The target was the heat shock protein HspQ from a Pelagibacteraceae bacterium: MNEKQAKFSIGDIVKHKYFNFRGVIYDVDFEFNNSEEWYRSIPKDVRPRKDQPFYHLLAENNEITYEAYVSEQNLITDNSGEPVQHPLIKEVFSKKKGSVYYKRSN

The starting binder was a 68-residue minibinder: QMKLFISFEEFKKLTDEERVEKGRKLVEKGKIPSSTFERFEDRFKNAGKYTDSELESAFSYVMAKAFG

Folding the sequences together gives this model.
């Protein structure tokens, strides 16, 4: 079976390569799946390829929490062990073990 | 033409007017909703009132919305 491989999984904590924010992955698009208008507005020299995974994050920076949609090429693993303080984490995940969150079984 | 994808260090070196113009261009080009820029507009417009941490928070939020 020939399936696309995603570098990260639901529950992983990741951080952005260029900007100071991080988050927990709660969903994965194995190819770009957002508005064409938003995509085309990114300057060509920094525009991610569509044929890679894009991740939905419950994100935080040093002050606030929000949702972010980030290409795989712009993410790295966050190995800090620190919990993410997004209020929706408790609705999506049941527990954290090390640097990984686990989805609710039901 | 003003460069929109910049580092935080470059953002800090801008004048207050340049930061506001950059935020307005992101809205104008459809990269972020106006509400995204308006949320932190004062930090762009009056950076001297804020710590580096507060400036970086606003910057990273706006850039996350604009570029992924």
């Amino acid at each position: 079976m020939n399936e696309k491989q995603a570098k990260f999984s639901i529950g992983d904590i990741v951080k952005h390569k260029y900007f100071n924010f991080r988050g927990v992955i709660y969903d994965v698009d194995f190819e770009f799946n957002n508005s064409e208008e938003w995509y085309r507005s990114i300057p060509k020299d920094v525009r991610p390829r569509k044929d890679q995974p894009f991740y939905h994050l419950l994100a935080e920076n040093n002050e606030i929490t929000y949702e972010a949609y980030v290409s795989e090429q712009n993410l790295i693993t966050d190995n800090s062990g620190e919990p993410v303080q997004h209020p929706l984490i408790k609705e999506v995940f049941s527990k954290k073990k090390g640097s990984v969150y686990y989805k609710r079984s039901n | 033409q003003m460069k929109l994808f910049i580092s935080f260090e470059e953002f800090k070196k801008l004048t207050d007017e340049e930061r506001v113009e950059k935020g307005r261009k992101l809205v104008e080009k459809g990269k972020i909703p106006s509400s995204t820029f308006e949320r932190f507009e004062d930090r762009f417009k009056n950076a001297g009132k804020y710590t580096d941490s507060e400036l970086e928070s606003a910057f990273s939020y706006v850039m996350a919305k604009a570029f992924g």

The binder's fourth helix lay across a site formed by the target's loop from Tyr18 to Phe21 and its loop and strand from Asn61 to Glu67. The binder's tail reached toward target Trp38, Ile42 and Pro43. Every structure and every effect of a sequence change described here was inferred by computation, and none was measured. Each design was compared with the parent sequence, meaning the best one up to that point.

The first design, p.Phe59Met, changed a fourth-helix residue that rested against target Phe19. In summary, the swap was a predicted setback. Methionine still reached Phe19, but a flexible chain probably made a poorer partner for that ring than another flat ring had.

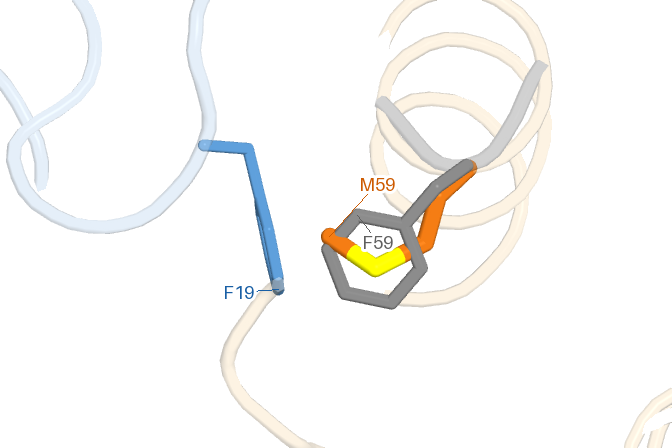
The p.Phe59Met swap beside target Phe19, with the old side chain in gray, the new one in orange and target residues in blue. Dashes in these pictures mark polar contacts in a single prediction; the discussion ignores those that don't recur across predictions.

Next came p.Ser60Asp. The serine had lain against target Asn20, hydrogen bonding to its backbone and to target Asn61. Predicted binding came out weaker than for the parent sequence. Aspartate kept the Asn20 bond and touched Phe19 but lost the Asn61 bond, suggesting that a small, neutral hydroxyl bridged these loops better than a charged group.

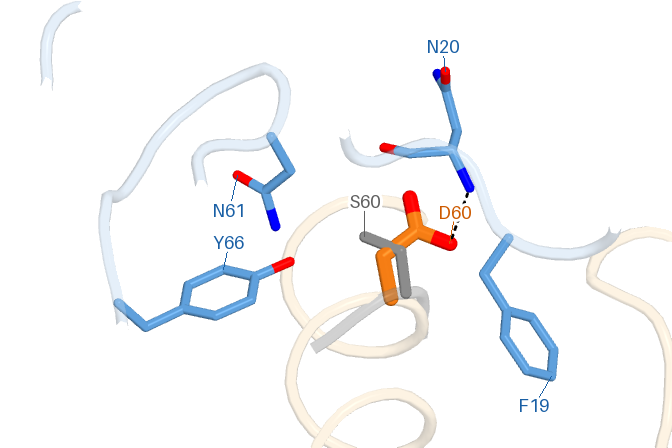
The p.Ser60Asp swap with target Phe19, Asn20, Asn61 and Tyr66.

In p.Met63Asn/p.Ala66Arg, both swaps fell in the fourth helix, where Met63 had leaned on target Phe19 and Ala66 had grazed target Trp38 and Ile42. The pair was predicted to destabilize the complex severely. No reliable binding arrangement emerged. Losing a greasy contact or inserting a long, charged side chain could each have been responsible.

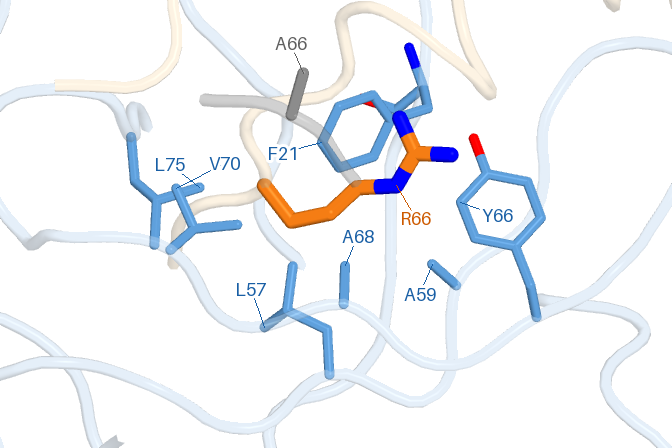
The p.Ala66Arg swap, laid onto the earlier design's pose, with target residues including Phe21, Tyr66, Ala68 and Val70.

The design p.Ser57Arg/p.Phe59Leu replaced the ring beside target Phe19 together with a serine that hydrogen bonded to target Asn61 and Glu63. This amounted to a large predicted setback. The binder could no longer be placed with confidence. Arginine may have been too big for the serine's niche, but the leucine's share of the damage could not be separated out.

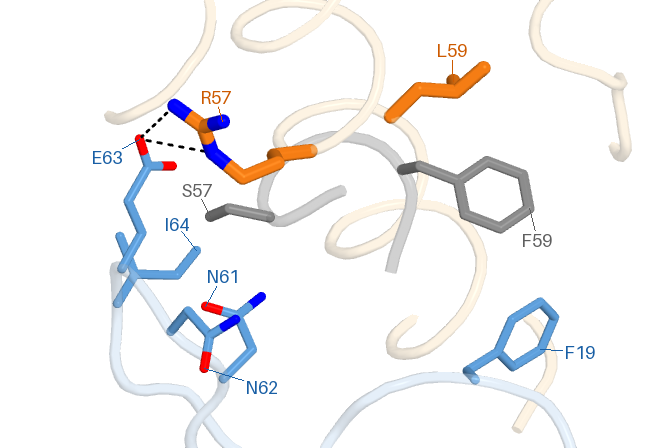
The p.Ser57Arg/p.Phe59Leu swaps with target Phe19 and Asn61 through Ile64.

With p.Met63Phe, the methionine against target Phe19 became an aromatic residue. Modelled binding was weaker than for the parent sequence. The new ring also touched Phe19, so the contacts did not explain the loss; methionine's flexibility may simply have fitted the space better.

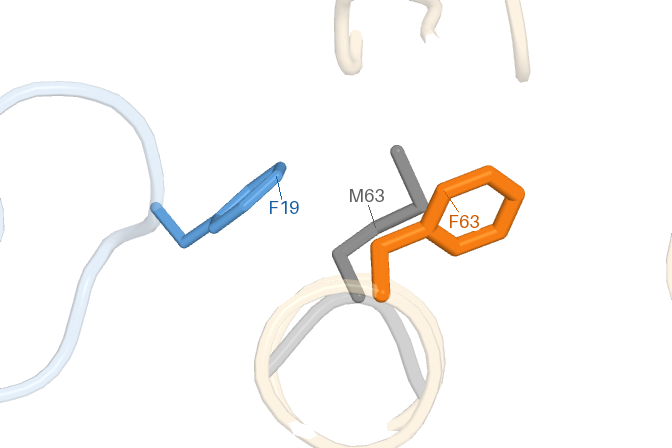
The p.Met63Phe swap beside target Phe19.

The swap p.Phe59Tyr added a hydroxyl to the binder ring that met target Phe19. It destabilized the modelled complex. Tyrosine kept the contact, but its hydroxyl found no hydrogen bond on the target. Together with the methionine result, this suggested a preference for a plain, nonpolar ring.

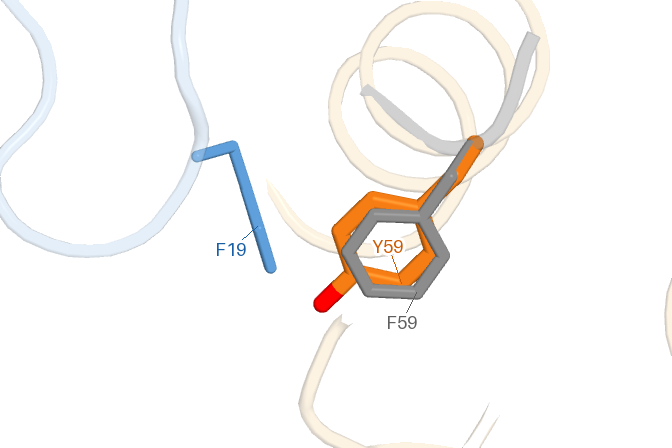
The p.Phe59Tyr swap beside target Phe19.

The design p.Lys22Leu altered a second-helix position with no lasting contact with the target. The prediction was an improvement. Leucine made no steady contact either, so any benefit was presumably indirect, perhaps through the binder's own fold. Leu22 was carried into the parent sequence.

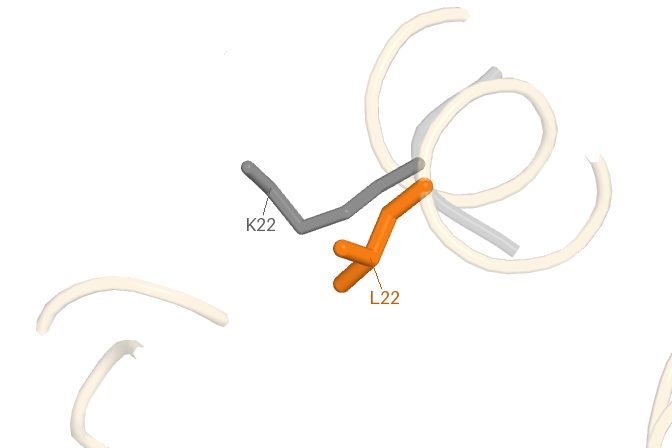
The p.Lys22Leu swap, with no target residue close enough to be drawn.

In the tail, p.Phe67Leu replaced a ring that sat against target Ile42 and Pro43. Binding was expected to be weaker than for the parent sequence. Leucine touched Phe19 instead, and the backbone of binder Gly68 lost its hydrogen bond to target His16. The smaller side chain apparently let the tail shift.

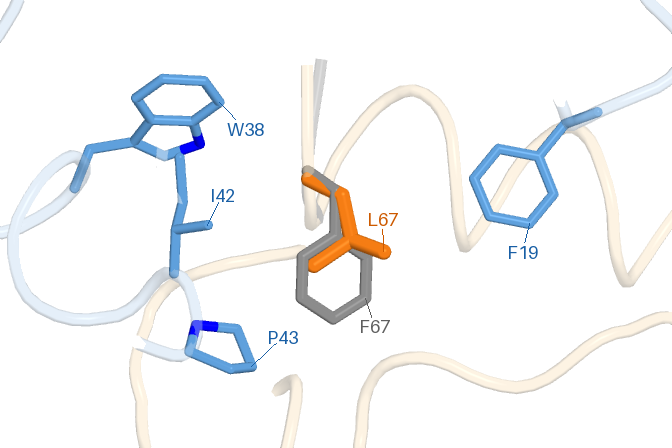
The p.Phe67Leu swap with target Phe19, Trp38, Ile42 and Pro43.

The design p.Ser57Tyr/p.Phe59Leu changed the serine bonded to target Asn61 and Glu63, along with the ring at target Phe19. It was predicted to destabilize the complex greatly. No dependable pose was found. Bulk at position 57 was again a plausible cause, but this design shared Leu59 with the arginine version, so neither swap could be blamed alone.

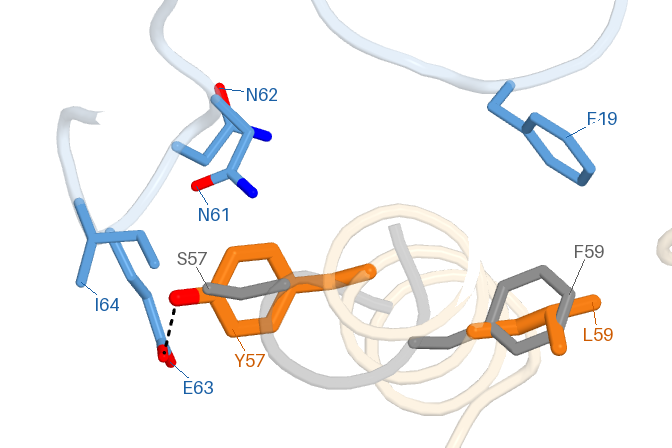
The p.Ser57Tyr/p.Phe59Leu swaps with target Phe19 and Asn61 through Ile64.

Near the end of the fourth helix came p.Lys65Tyr. The lysine had hydrogen bonded through its side chain to the backbone of target Glu67, and through its backbone to target Trp38. The computed result was a setback. Tyrosine retained only the Trp38 bond, probably because its rigid ring could not bring a donor to the target strand.

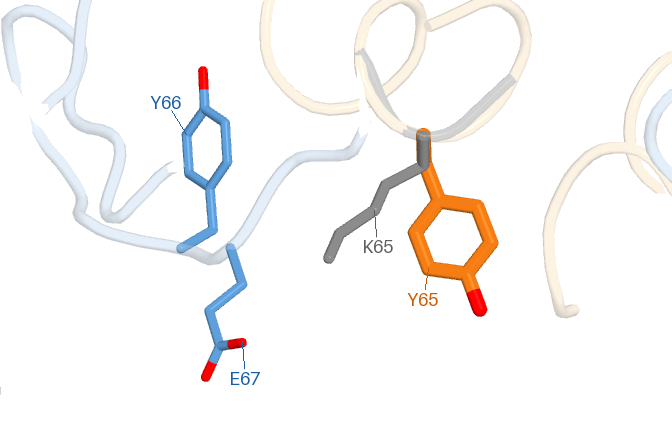
The p.Lys65Tyr swap with target Tyr66 and Glu67.

The swap p.Lys65Gln put a neutral amide in place of the same lysine, the partner of target Trp38 and Glu67. Predicted binding was about equal to that of the parent sequence. Glutamine preserved both interactions, while at target Asn20 a bond from binder Glu56 appeared and the one from Ser60 vanished. A flexible hydrogen bond donor seemed to matter more here than positive charge. The parent sequence kept its lysine.

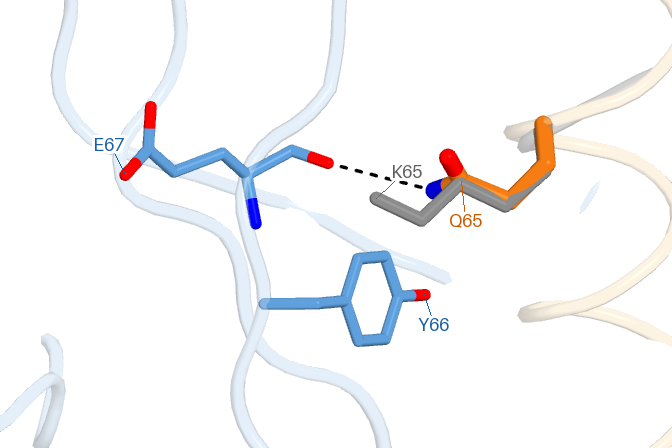
The p.Lys65Gln swap with target Tyr66 and Glu67.

With p.Lys65Pro, that link to target Trp38 and Glu67 was replaced by a residue whose side chain closes onto its own backbone. The modelled complex was strongly destabilized. Proline only brushed Trp38, binder Ser60 lost its bond to target Asn61, and binder Phe67 left target Ile42. New contacts with target Phe19 and Ser71 did not compensate. Proline offers no donor and probably distorted the end of the helix.

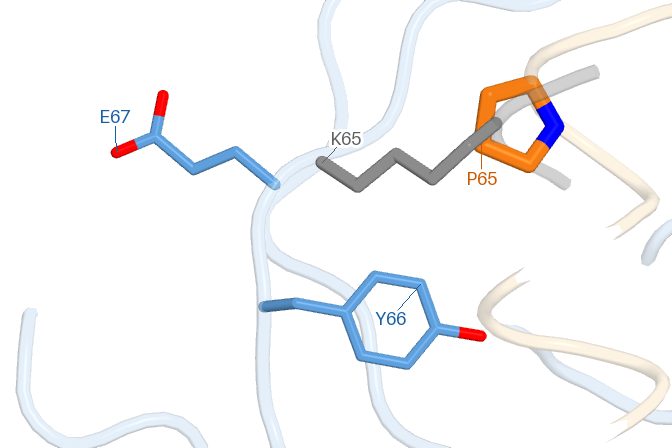
The p.Lys65Pro swap with target Tyr66 and Glu67.

The design p.Gly68Asn gave a side chain to the binder's C-terminal residue, whose backbone had bonded to target His16 and Asn74. It was a large predicted improvement. Asparagine lay against target Phe54 and hydrogen bonded to Trp38 and the backbone of Tyr69, while its own backbone held Ser71 and Asn74. Binder Lys31, Glu56 and Ala64 gained contacts with target Trp38, Asn20 and Tyr66, respectively, although binder Lys65 let go of Trp38 and Phe67 of Ile42. The amide probably anchored the tail by filling a pocket and satisfying its polar groups. Asn68 joined the parent sequence.

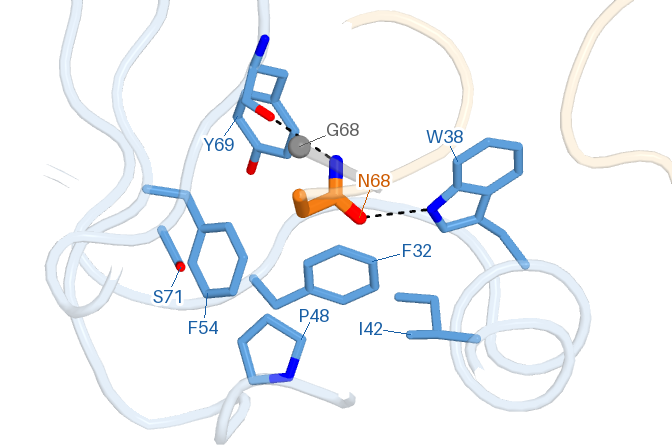
The p.Gly68Asn swap with target residues including Trp38, Phe54, Tyr69 and Ser71.

Earlier in the fourth helix, p.Ser53Glu replaced a serine that bonded to target Asn62 through both backbone and side chain. Computed binding came out roughly level with the parent sequence. Glutamate made no steady target contact, suggesting that those bonds had contributed little, as is common where water can substitute. The swap was not kept.

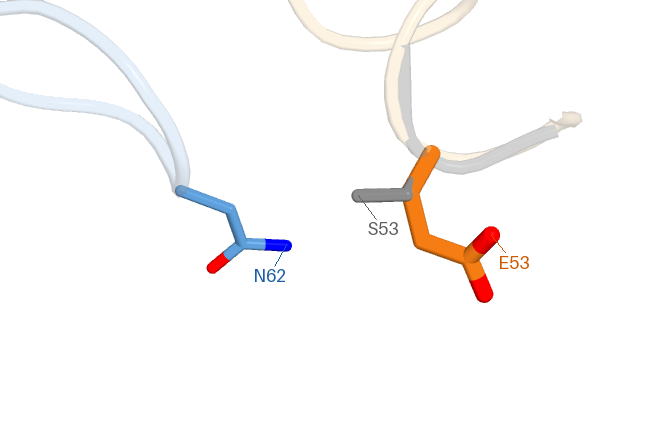
The p.Ser53Glu swap beside target Asn62.

The swap p.Gly30Tyr enlarged a binder loop residue that had only skimmed target Trp38. It was predicted to destabilize the complex. Tyrosine lay against target Ser41, Ile42 and Pro43 and made a backbone bond to Trp38, but neighboring binder Lys31 lost its hold on Trp38 and Ser41. The new contacts apparently did not repay that loss, and the loop may also have needed glycine's backbone freedom.

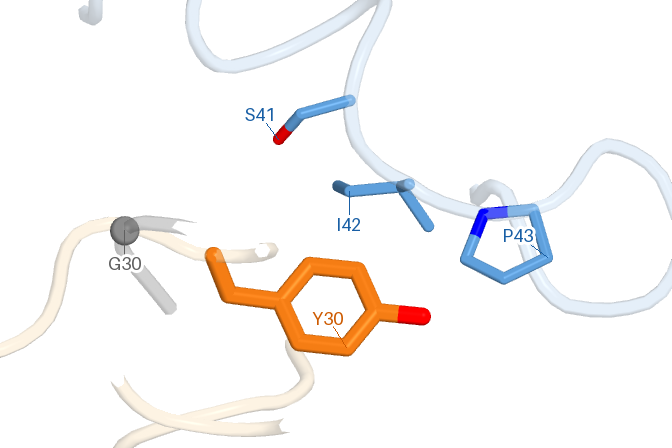
The p.Gly30Tyr swap with target Ser41, Ile42 and Pro43.

The design p.Phe5Trp/p.Leu22Phe enlarged a loop residue nestled against target Tyr18, Phe19 and Val46, and also changed position 22, which lay away from the target. Together they gave a predicted improvement. Tryptophan kept the same partners, Phe22 made no steady target contact, and binder Phe67 regained target Ile42. The broader ring may have covered the hydrophobic patch better, or Phe22 may have steadied the fold; neither was tested alone. Both entered the parent sequence.

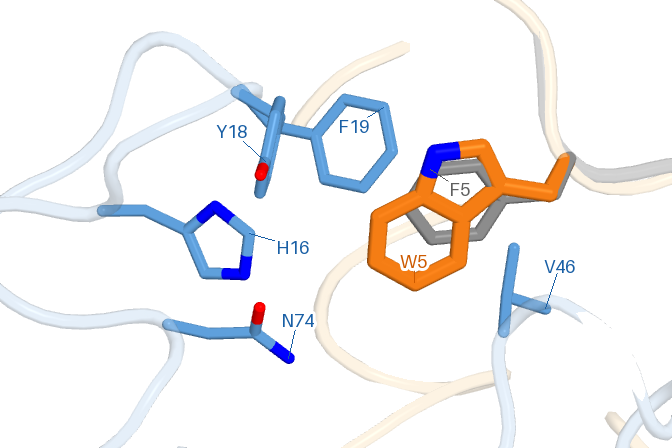
The p.Phe5Trp swap with target His16, Tyr18, Phe19, Val46 and Asn74.

In p.Phe40Val/p.Asn68Leu, the swaps replaced a third-helix ring resting on target Ile64 and the amide bonded to target Trp38 and Tyr69. Modelled binding fell below that of the parent sequence. Valine scarcely reached Ile64. Leucine touched much of the pocket, including target Phe32, Trp38, Ile42 and Phe54, but could not form side-chain hydrogen bonds. Binder Ser60 also lost target Asn61, and binder Glu54 came near the like-charged target Glu63. Either swap could have caused the decline.

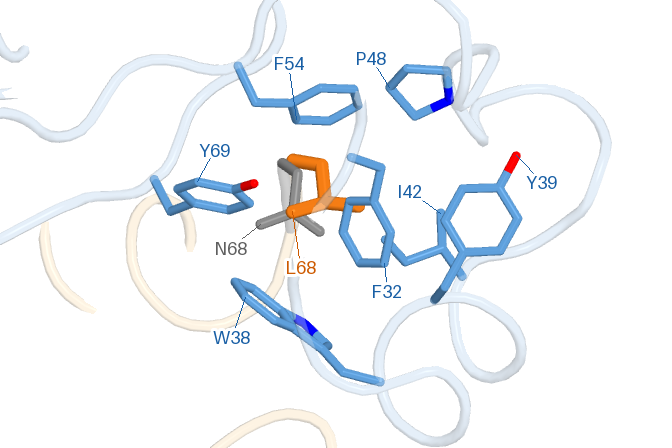
The p.Asn68Leu swap with target Phe32, Trp38, Tyr39, Ile42, Pro48, Phe54 and Tyr69.

The design p.Ser57Leu changed only the serine bonded to target Asn61 and Glu63. The complex was predicted to be severely destabilized. The binder had no trustworthy placement, showing that a change at 57 could be disruptive without Leu59. Since arginine, tyrosine and leucine are all larger than serine, a tight polar niche was the simplest explanation.

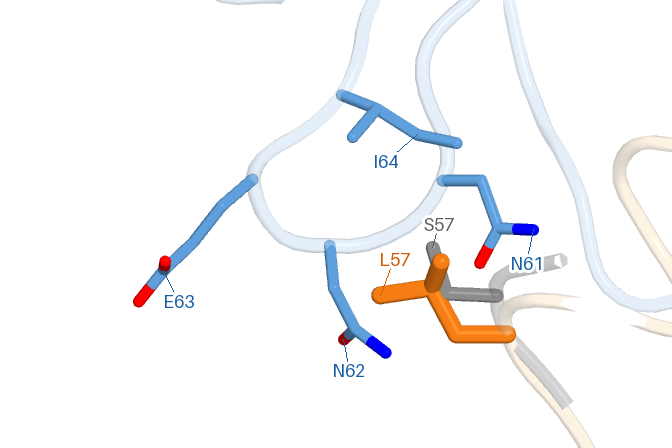
The p.Ser57Leu swap with target Asn61, Asn62, Glu63 and Ile64.

The best design overall carried p.Phe5Trp/p.Leu22Phe/p.Gly68Asn, with position 22 having begun as lysine. It had a confidently modelled interface and far better predicted binding than the start: QMKLWISFEEFKKLTDEERVEFGRKLVEKGKIPSSTFERFEDRFKNAGKYTDSELESAFSYVMAKAFN

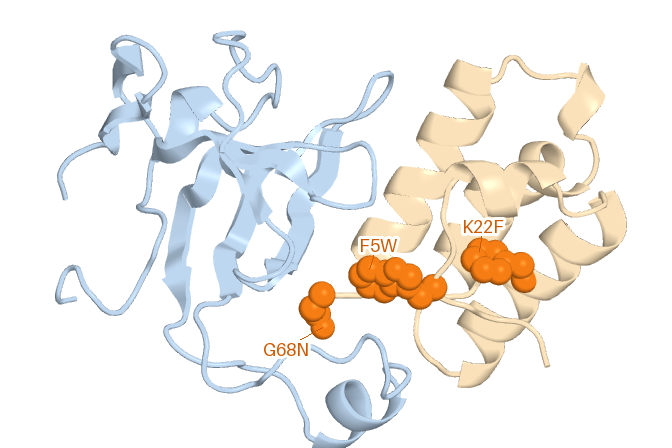
The whole final complex, with the target in pale blue, the binder in pale orange and side chains that differ from the start as orange spheres.

For this target, the predictions favored a binder that surrounded target Phe19 with nonpolar side chains: a large aromatic at 5, phenylalanine at 59 and methionine at 63. They favored small hydroxyls at 57 and 60 to bond with target Asn20, Asn61 and Glu63, and a flexible donor, lysine or glutamine, at 65 for the backbone of target Glu67. In the tail, they favored phenylalanine at 67 against target Ile42 and Pro43, and especially asparagine at 68, in the pocket by target Trp38, Phe54 and Tyr69. Binder Phe40 and Tyr61 covered target Ile64, and Arg43 formed a salt bridge with target Glu63, though none of these was varied alone. Position 53 tolerated glutamate, and a hydrophobic residue at 22 appeared to help from outside the interface.

The predictions argued most strongly against bulk at 57 and proline at 65, and also against aspartate at 60 and tyrosine at 30, 59 or 65. Added contacts were not reliably favored when they came at the cost of existing hydrogen bonds.